# Fitting a nanobody to the tRNA-binding domain of methionine–tRNA ligase

How can a binder satisfy a surface where acidic, basic and hydrophobic side chains lie close together? Covering nonpolar groups is favorable, but it can strip water from nearby charges, which then need partners. That was the problem posed by this site on the tRNA-binding domain of methionine–tRNA ligase from *Xanthomonas axonopodis* pv. *citri*. Every structure and binding outcome here was computed rather than measured.

The target sequence was: DFAKLDLRIGKVLACEFVEGSDKLLRFELDAGELGTRQIFSGIRASYREPETLVGRSVVFIANLAPRKMRFGISEGMILSAGFDGGALALLDADSGAQPGMPVR

The starting nanobody was: QLQLVESGGGLVQAGGSMRLSCAASGTISGSIMGWHRQAPGKQRELVAKILDDETDYDDSVKGRFTISRDNTKNTVYLQMNSLKVEDTAVYYCAARLNDGSSYYYWGQGTQVTVSS

A model of the two together, with the target as the first chain:
Amino acid sequence: DFAKLDLRIGKVLACEFVEGSDKLLRFELDAGELGTRQIFSGIRASYREPETLVGRSVVFIANLAPRKMRFGISEGMILSAGFDGGALALLDADSGAQPGMPVR
Amino acid sequence: QLQLVESGGGLVQAGGSMRLSCAASGTISGSIMGWHRQAPGKQRELVAKILDDETDYDDSVKGRFTISRDNTKNTVYLQMNSLKVEDTAVYYCAARLNDGSSYYYWGQGTQVTVSS
């Protein structure tokens, strides 16, 4: 089977460290018509002040199978750029981006 | 197309209990299921989600509400205890299938009214 990724804009409503994990941030995204998404992302080393991410628009994959984890249910994957072993950078969106907007 | 039908809502006094049911028209095995609620003039908010045996709750209902599922009946439940006036809302069942979709299916809602 061939699967098409559904990339969307998500606006960060909350971002916090995950208690019990040294790698994860917990994101809560406004994904517009897709609703609110909780996503766990392993970018903690690159974003050590997660509260500063609130209000940003990020790009995420909206149609991945949900993952159960001991910290909760994760529904998507936030995209980041980076070389192997290097610092990661989230993808920013222009001021015209809206929650849930498709990314092509 | 999956259809979701909620039942079990109604009027209850504060401190009381109520159980909501959500019947799905097809298999819900492997899907994420949830309950959301919308009070008048407010945005719809998440109450609880369940994936297999893993659950996730909004802080406002932790310890009072329990989500569960019976895959053989394609039914999801919300047991609501220690109800508060603030729990008054239309409660919606929601499902996102494990089929590569980004969209949730939604039920029509069932009214829960908690009187003081």

Numbering runs sequentially along each chain and follows no antibody scheme. Each variant was made from the best design so far and compared with it.

## Across the CDR loops

The first variant changed the nanobody's Ile32 to Leu, Asp56 to Glu and Asn98 to Pro, and was predicted to bind more tightly. Leu32 in CDR1 still lay against target Pro66, Ile73 and Glu75, while Pro98 in CDR3 only grazed the surface. In CDR2, the longer Glu56 kept the hydrogen bond to target Gln38 and also reached Gly72 and Ile73, bonding to the latter's backbone. That reach may have helped, although binder Lys49 lost its salt bridge to target Glu75. All three mutations were carried forward.

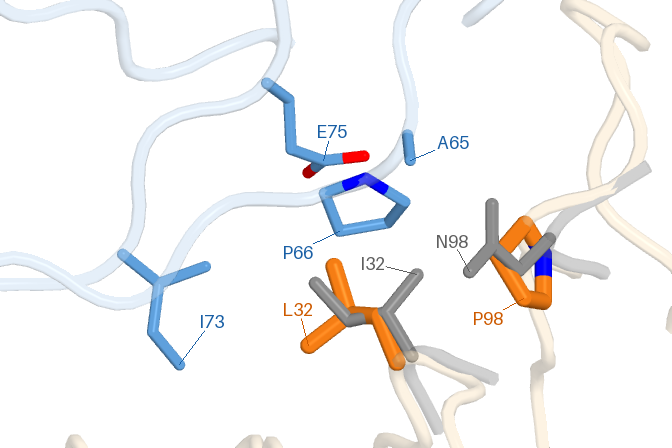
Ile32 to Leu and Asn98 to Pro near target Ala65, Pro66, Ile73 and Glu75, with old side chains gray, new ones orange and target residues blue. Dashes in these pictures mark polar contacts in a single prediction; only those that persist from model to model count as bonds in the text.

Leu51 to Ile with Tyr103 to Lys ranked far worse. Tyrosine had hydrogen-bonded to target Arg8 and Glu33 and rested against Glu33 and Leu34, whereas the flexible lysine found no lasting partner. Ile51, branched closer to its backbone, lost touch with target Arg67. Either loss could have mattered.

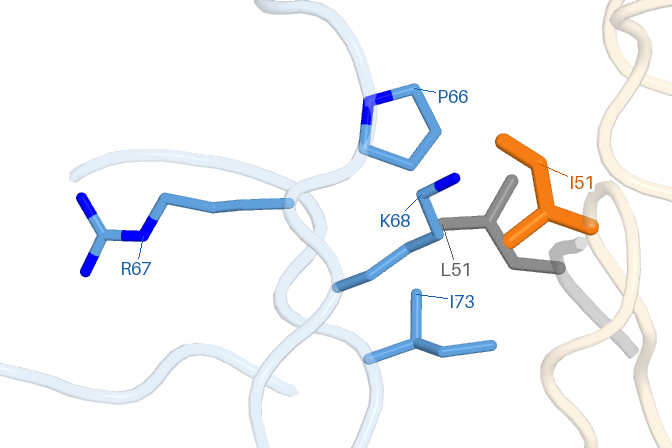
Leu51 to Ile beside target Pro66, Arg67, Lys68 and Ile73.

Glu56 to Asp with Tyr103 to Pro was predicted to weaken binding greatly. The shorter acid held target Gln38 but no longer reached Gly72 or Ile73. Proline, lacking both the aromatic ring and the hydroxyl, merely brushed target Leu34.

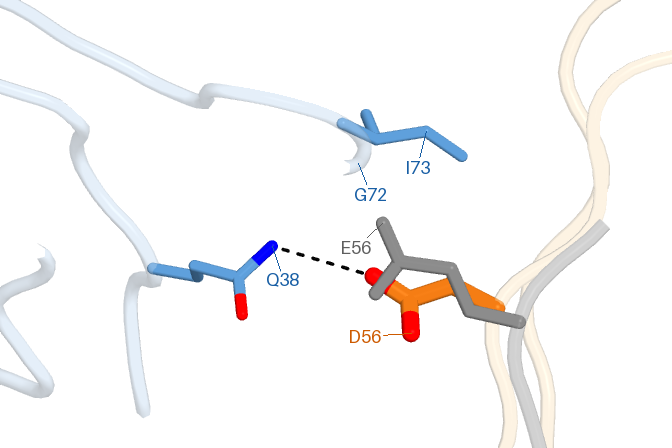
Glu56 to Asp beside target Gln38, Gly72 and Ile73.

Combining Pro98 to Met, Gly100 to Ser and Ser101 to His was predicted to be damaging. The backbone hydrogen bond from Gly100 to target Asn63 disappeared, as did those from binder Ser102 to the backbone of target Ala62 and Asn63. The new side chains made only glancing contact. Glycine and proline both influence backbone shape, so replacing them may have shifted the loop.

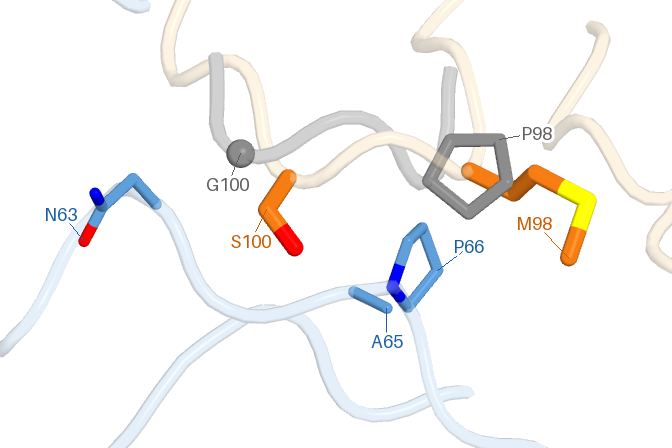
Gly100 to Ser and Pro98 to Met near target Asn63, Ala65 and Pro66.

## Around target Lys68 and Glu75

Asp52 to Glu with Glu54 to Leu ranked slightly better. Where aspartate had scarcely reached target Lys68, glutamate lay along it and formed a salt bridge. Leu54 retained contact with target Lys68 and Ile73 and added Gly72. Lysine offers a hydrocarbon stem as well as a charged tip, which may explain why this pairing suited it. Both mutations were kept.

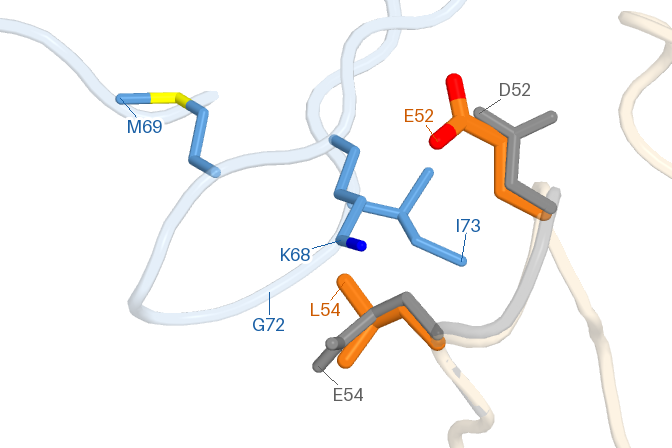
Glu54 to Leu and Asp52 to Glu near target Lys68, Met69, Gly72 and Ile73.

Thr55 to Ala with Tyr104 to Ser was predicted to boost binding slightly. Position 55 made no persistent contact either way, and Ser104 gave up tyrosine's hydrogen bond to target Glu75. That glutamate switched its salt bridge from binder Arg96 to Lys49, while Arg96 gained a hydrogen bond to the backbone of target Ala62. The benefit may therefore have been indirect. Both mutations joined the best design so far.

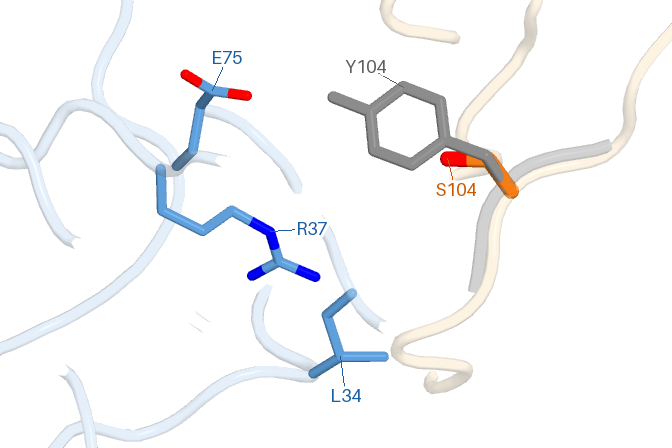
Tyr104 to Ser with target Leu34, Arg37 and Glu75.

Glu52 to Asp with Leu54 to Ile was predicted to be tolerated, leaving the ranking about unchanged, and was not adopted. Position 52 lost its salt bridge to target Lys68, and position 54 lost contact with target Gly72 and Ile73. The contacts did not explain why this cost so little.

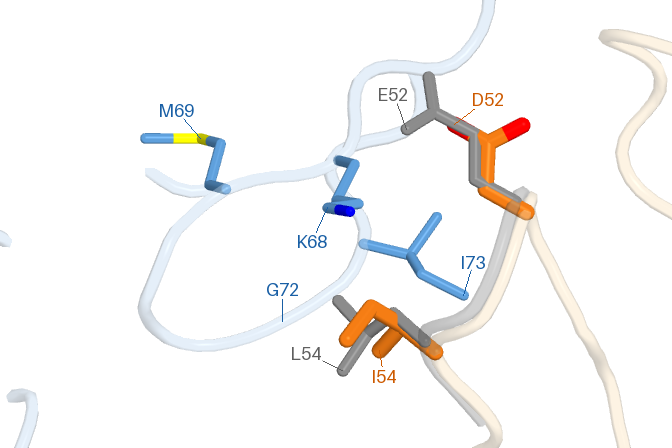
Leu54 to Ile and Glu52 to Asp near target Lys68, Met69, Gly72 and Ile73.

## Along CDR1

With Ser29 to Ile and Ser31 to Ala, predicted binding stayed about the same. Neither position engaged the target consistently before or after, so the more hydrophobic side chains presumably had nothing to cover. The serines stayed.

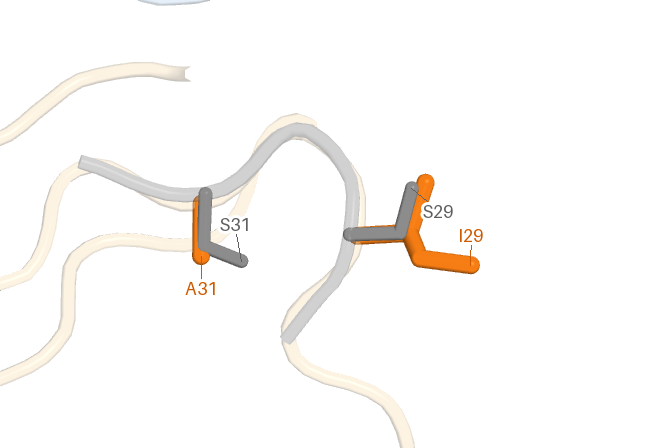
Ser29 to Ile and Ser31 to Ala, with no target residue near enough to draw.

## The CDR2 and CDR3 surfaces

A variant carrying Leu54 to Tyr, Pro98 to Tyr and Ser102 to Gly was predicted to bind much more weakly. Ser102 had nestled against target Leu34, Ala62 and Asn63, hydrogen-bonding to Asp6 and to the backbone of Ala62 and Asn63. Glycine preserved only the bond from its own backbone to target Arg37. Tyr54 kept leucine's neighbors and Tyr98 added target Leu64, but binder Glu52 and Asp53 lost their salt bridges to target Lys68. The damage could thus have come from either loop.

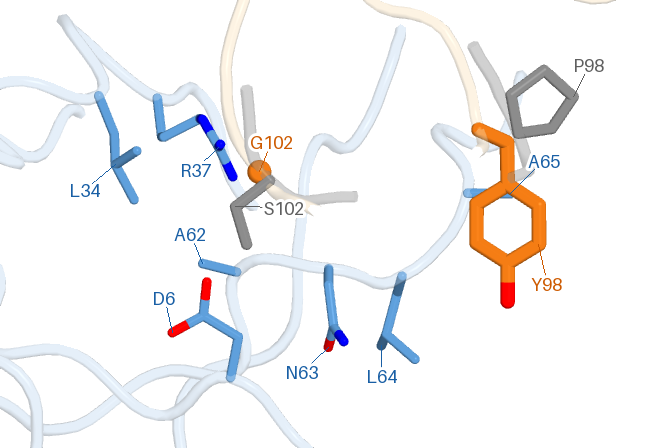
Ser102 to Gly and Pro98 to Tyr among target Asp6, Leu34, Arg37 and Ala62 through Ala65.

Glu52 to Asp with Pro98 to Asn ranked slightly worse. Position 52 again lost its salt bridge to target Lys68, and asparagine only skimmed target Ala65, against which proline had by now settled. Since Asp52 had been tolerated in another pairing, this suggested a modest role for proline without isolating it.

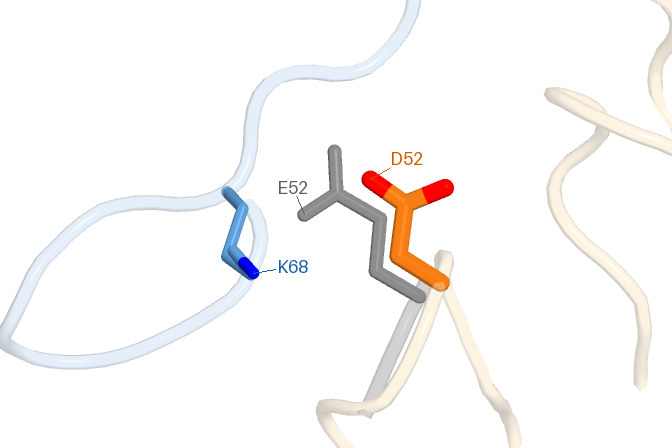
Glu52 to Asp beside target Lys68.

Together, Lys49 to Trp, Glu56 to Gln and Ser102 to Tyr were predicted to be severely damaging. The original residues had made polar contacts with target Glu75, Gln38 and Asp6, respectively. Bulky rings may not have fitted in place of lysine and serine, but the modelled complex was too uncertain to assign new contacts.

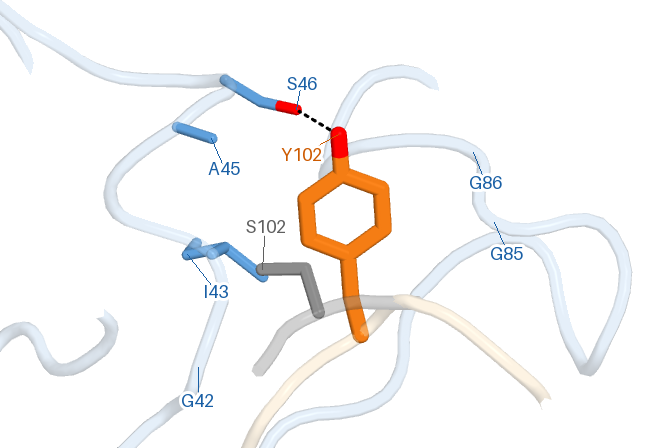
Ser102 to Tyr, with the old binder laid onto the new pose, near target Gly42, Ile43, Ala45, Ser46, Gly85 and Gly86.

Changing Glu52 to Asp, Leu54 to Glu and Glu56 to Asp was predicted to diminish binding. Position 52 lost its salt bridge, and positions 54 and 56 both withdrew from target Ile73, although the hydrogen bond to target Gln38 survived. Near target Lys68, reach and nonpolar contact apparently counted for more than extra negative charge.

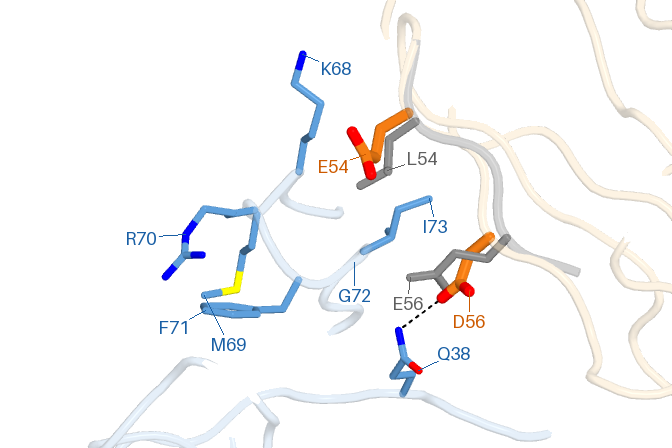
Leu54 to Glu and Glu56 to Asp near target Gln38 and Lys68 through Ile73.

Leu51 to Thr with Asp53 to Asn ranked far worse. Leucine had covered target Pro66, Arg67, Lys68 and Ile73, while aspartate had paired with the charge of Lys68. A smaller, polar residue and a neutral amide would plausibly do both jobs less well, but no reliable binding arrangement emerged to confirm this.

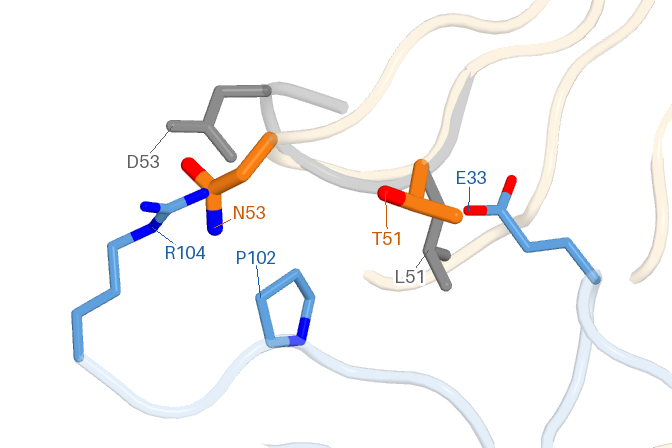
Leu51 to Thr and Asp53 to Asn, with the old binder laid onto the new pose, near target Glu33, Pro102 and Arg104.

For Leu51 to Tyr with Tyr103 to Leu, the prediction was weaker binding. Tyr51 lost contact with target Arg67, and binder Arg96 lost its hydrogen bonds to the target backbone. Leu103 still leaned on target Glu33 and Leu34 but could not hydrogen-bond to Arg8 or Glu33. Retained packing might explain why the setback was milder than with lysine or proline there, though the accompanying mutations differed.

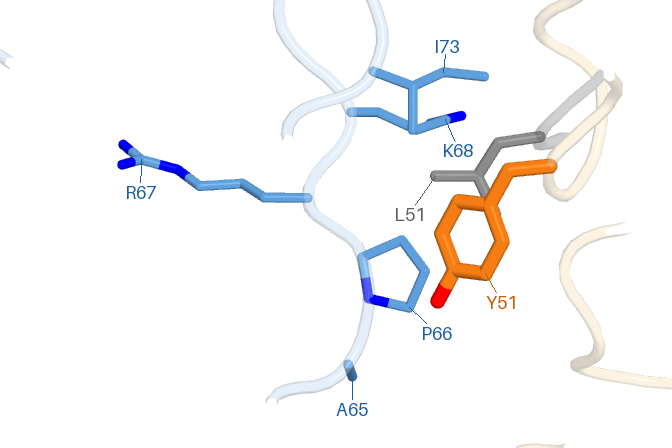
Leu51 to Tyr beside target Ala65 through Lys68 and Ile73.

Leu32 to Ile with Ser102 to Gly was predicted to diminish binding sharply. Ile32 lost contact with target Ile73, while Gly102 shed serine's hydrogen bonds and only grazed target Leu34 and Arg37. Binder Ser101 took over the bond to target Asp6, evidently without making up the loss. Both variants containing Gly102 thus pointed to the serine's importance, although neither changed it alone.

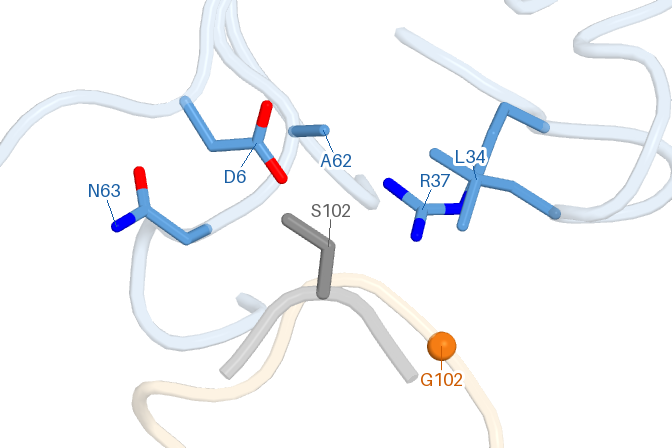
Ser102 to Gly among target Asp6, Leu34, Arg37, Ala62 and Asn63.

## The whole interface

The best design overall carried Ile32 to Leu, Asp52 to Glu, Glu54 to Leu, Thr55 to Ala, Asp56 to Glu, Asn98 to Pro and Tyr104 to Ser. It ranked far better than the starting nanobody, and its interface was predicted with confidence.

Its sequence was: QLQLVESGGGLVQAGGSMRLSCAASGTISGSLMGWHRQAPGKQRELVAKILEDLAEYDDSVKGRFTISRDNTKNTVYLQMNSLKVEDTAVYYCAARLPDGSSYSYWGQGTQVTVSS

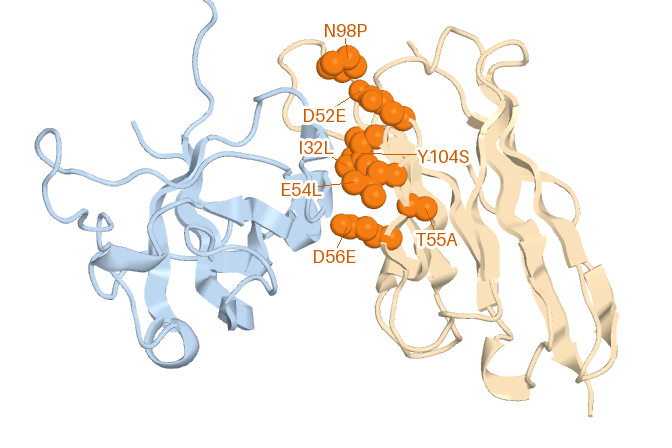
The final complex, with the target pale blue, the binder pale orange and side chains that differ from the start as orange spheres.

What, then, did this target want? Mutations always came in groups, so preferences at single positions remain inferences. In CDR3, the predictions favored a small hydrogen-bonding serine at 102, facing target Asp6, Ala62 and Asn63, and a tyrosine at 103, able to cover target Leu34 while bonding to Arg8 and Glu33. Gly100, and more tentatively Pro98, appeared to support that loop.

In CDR2, they favored leucine at 51 against target Pro66 through Lys68, acidic side chains at 53 and perhaps 52 for Lys68, and a glutamate at 56 long enough to span target Gln38 and Ile73. Binder Lys49 paired with target Glu75, while Leu54 and CDR1's Leu32 added nonpolar contact around target Ile73.

The predictions argued against glycine or a bulky ring at 102, replacing Leu51 or Tyr103, and shortening Glu56. They offered no reward for extra hydrophobicity at 29 and 31, where the target was out of reach.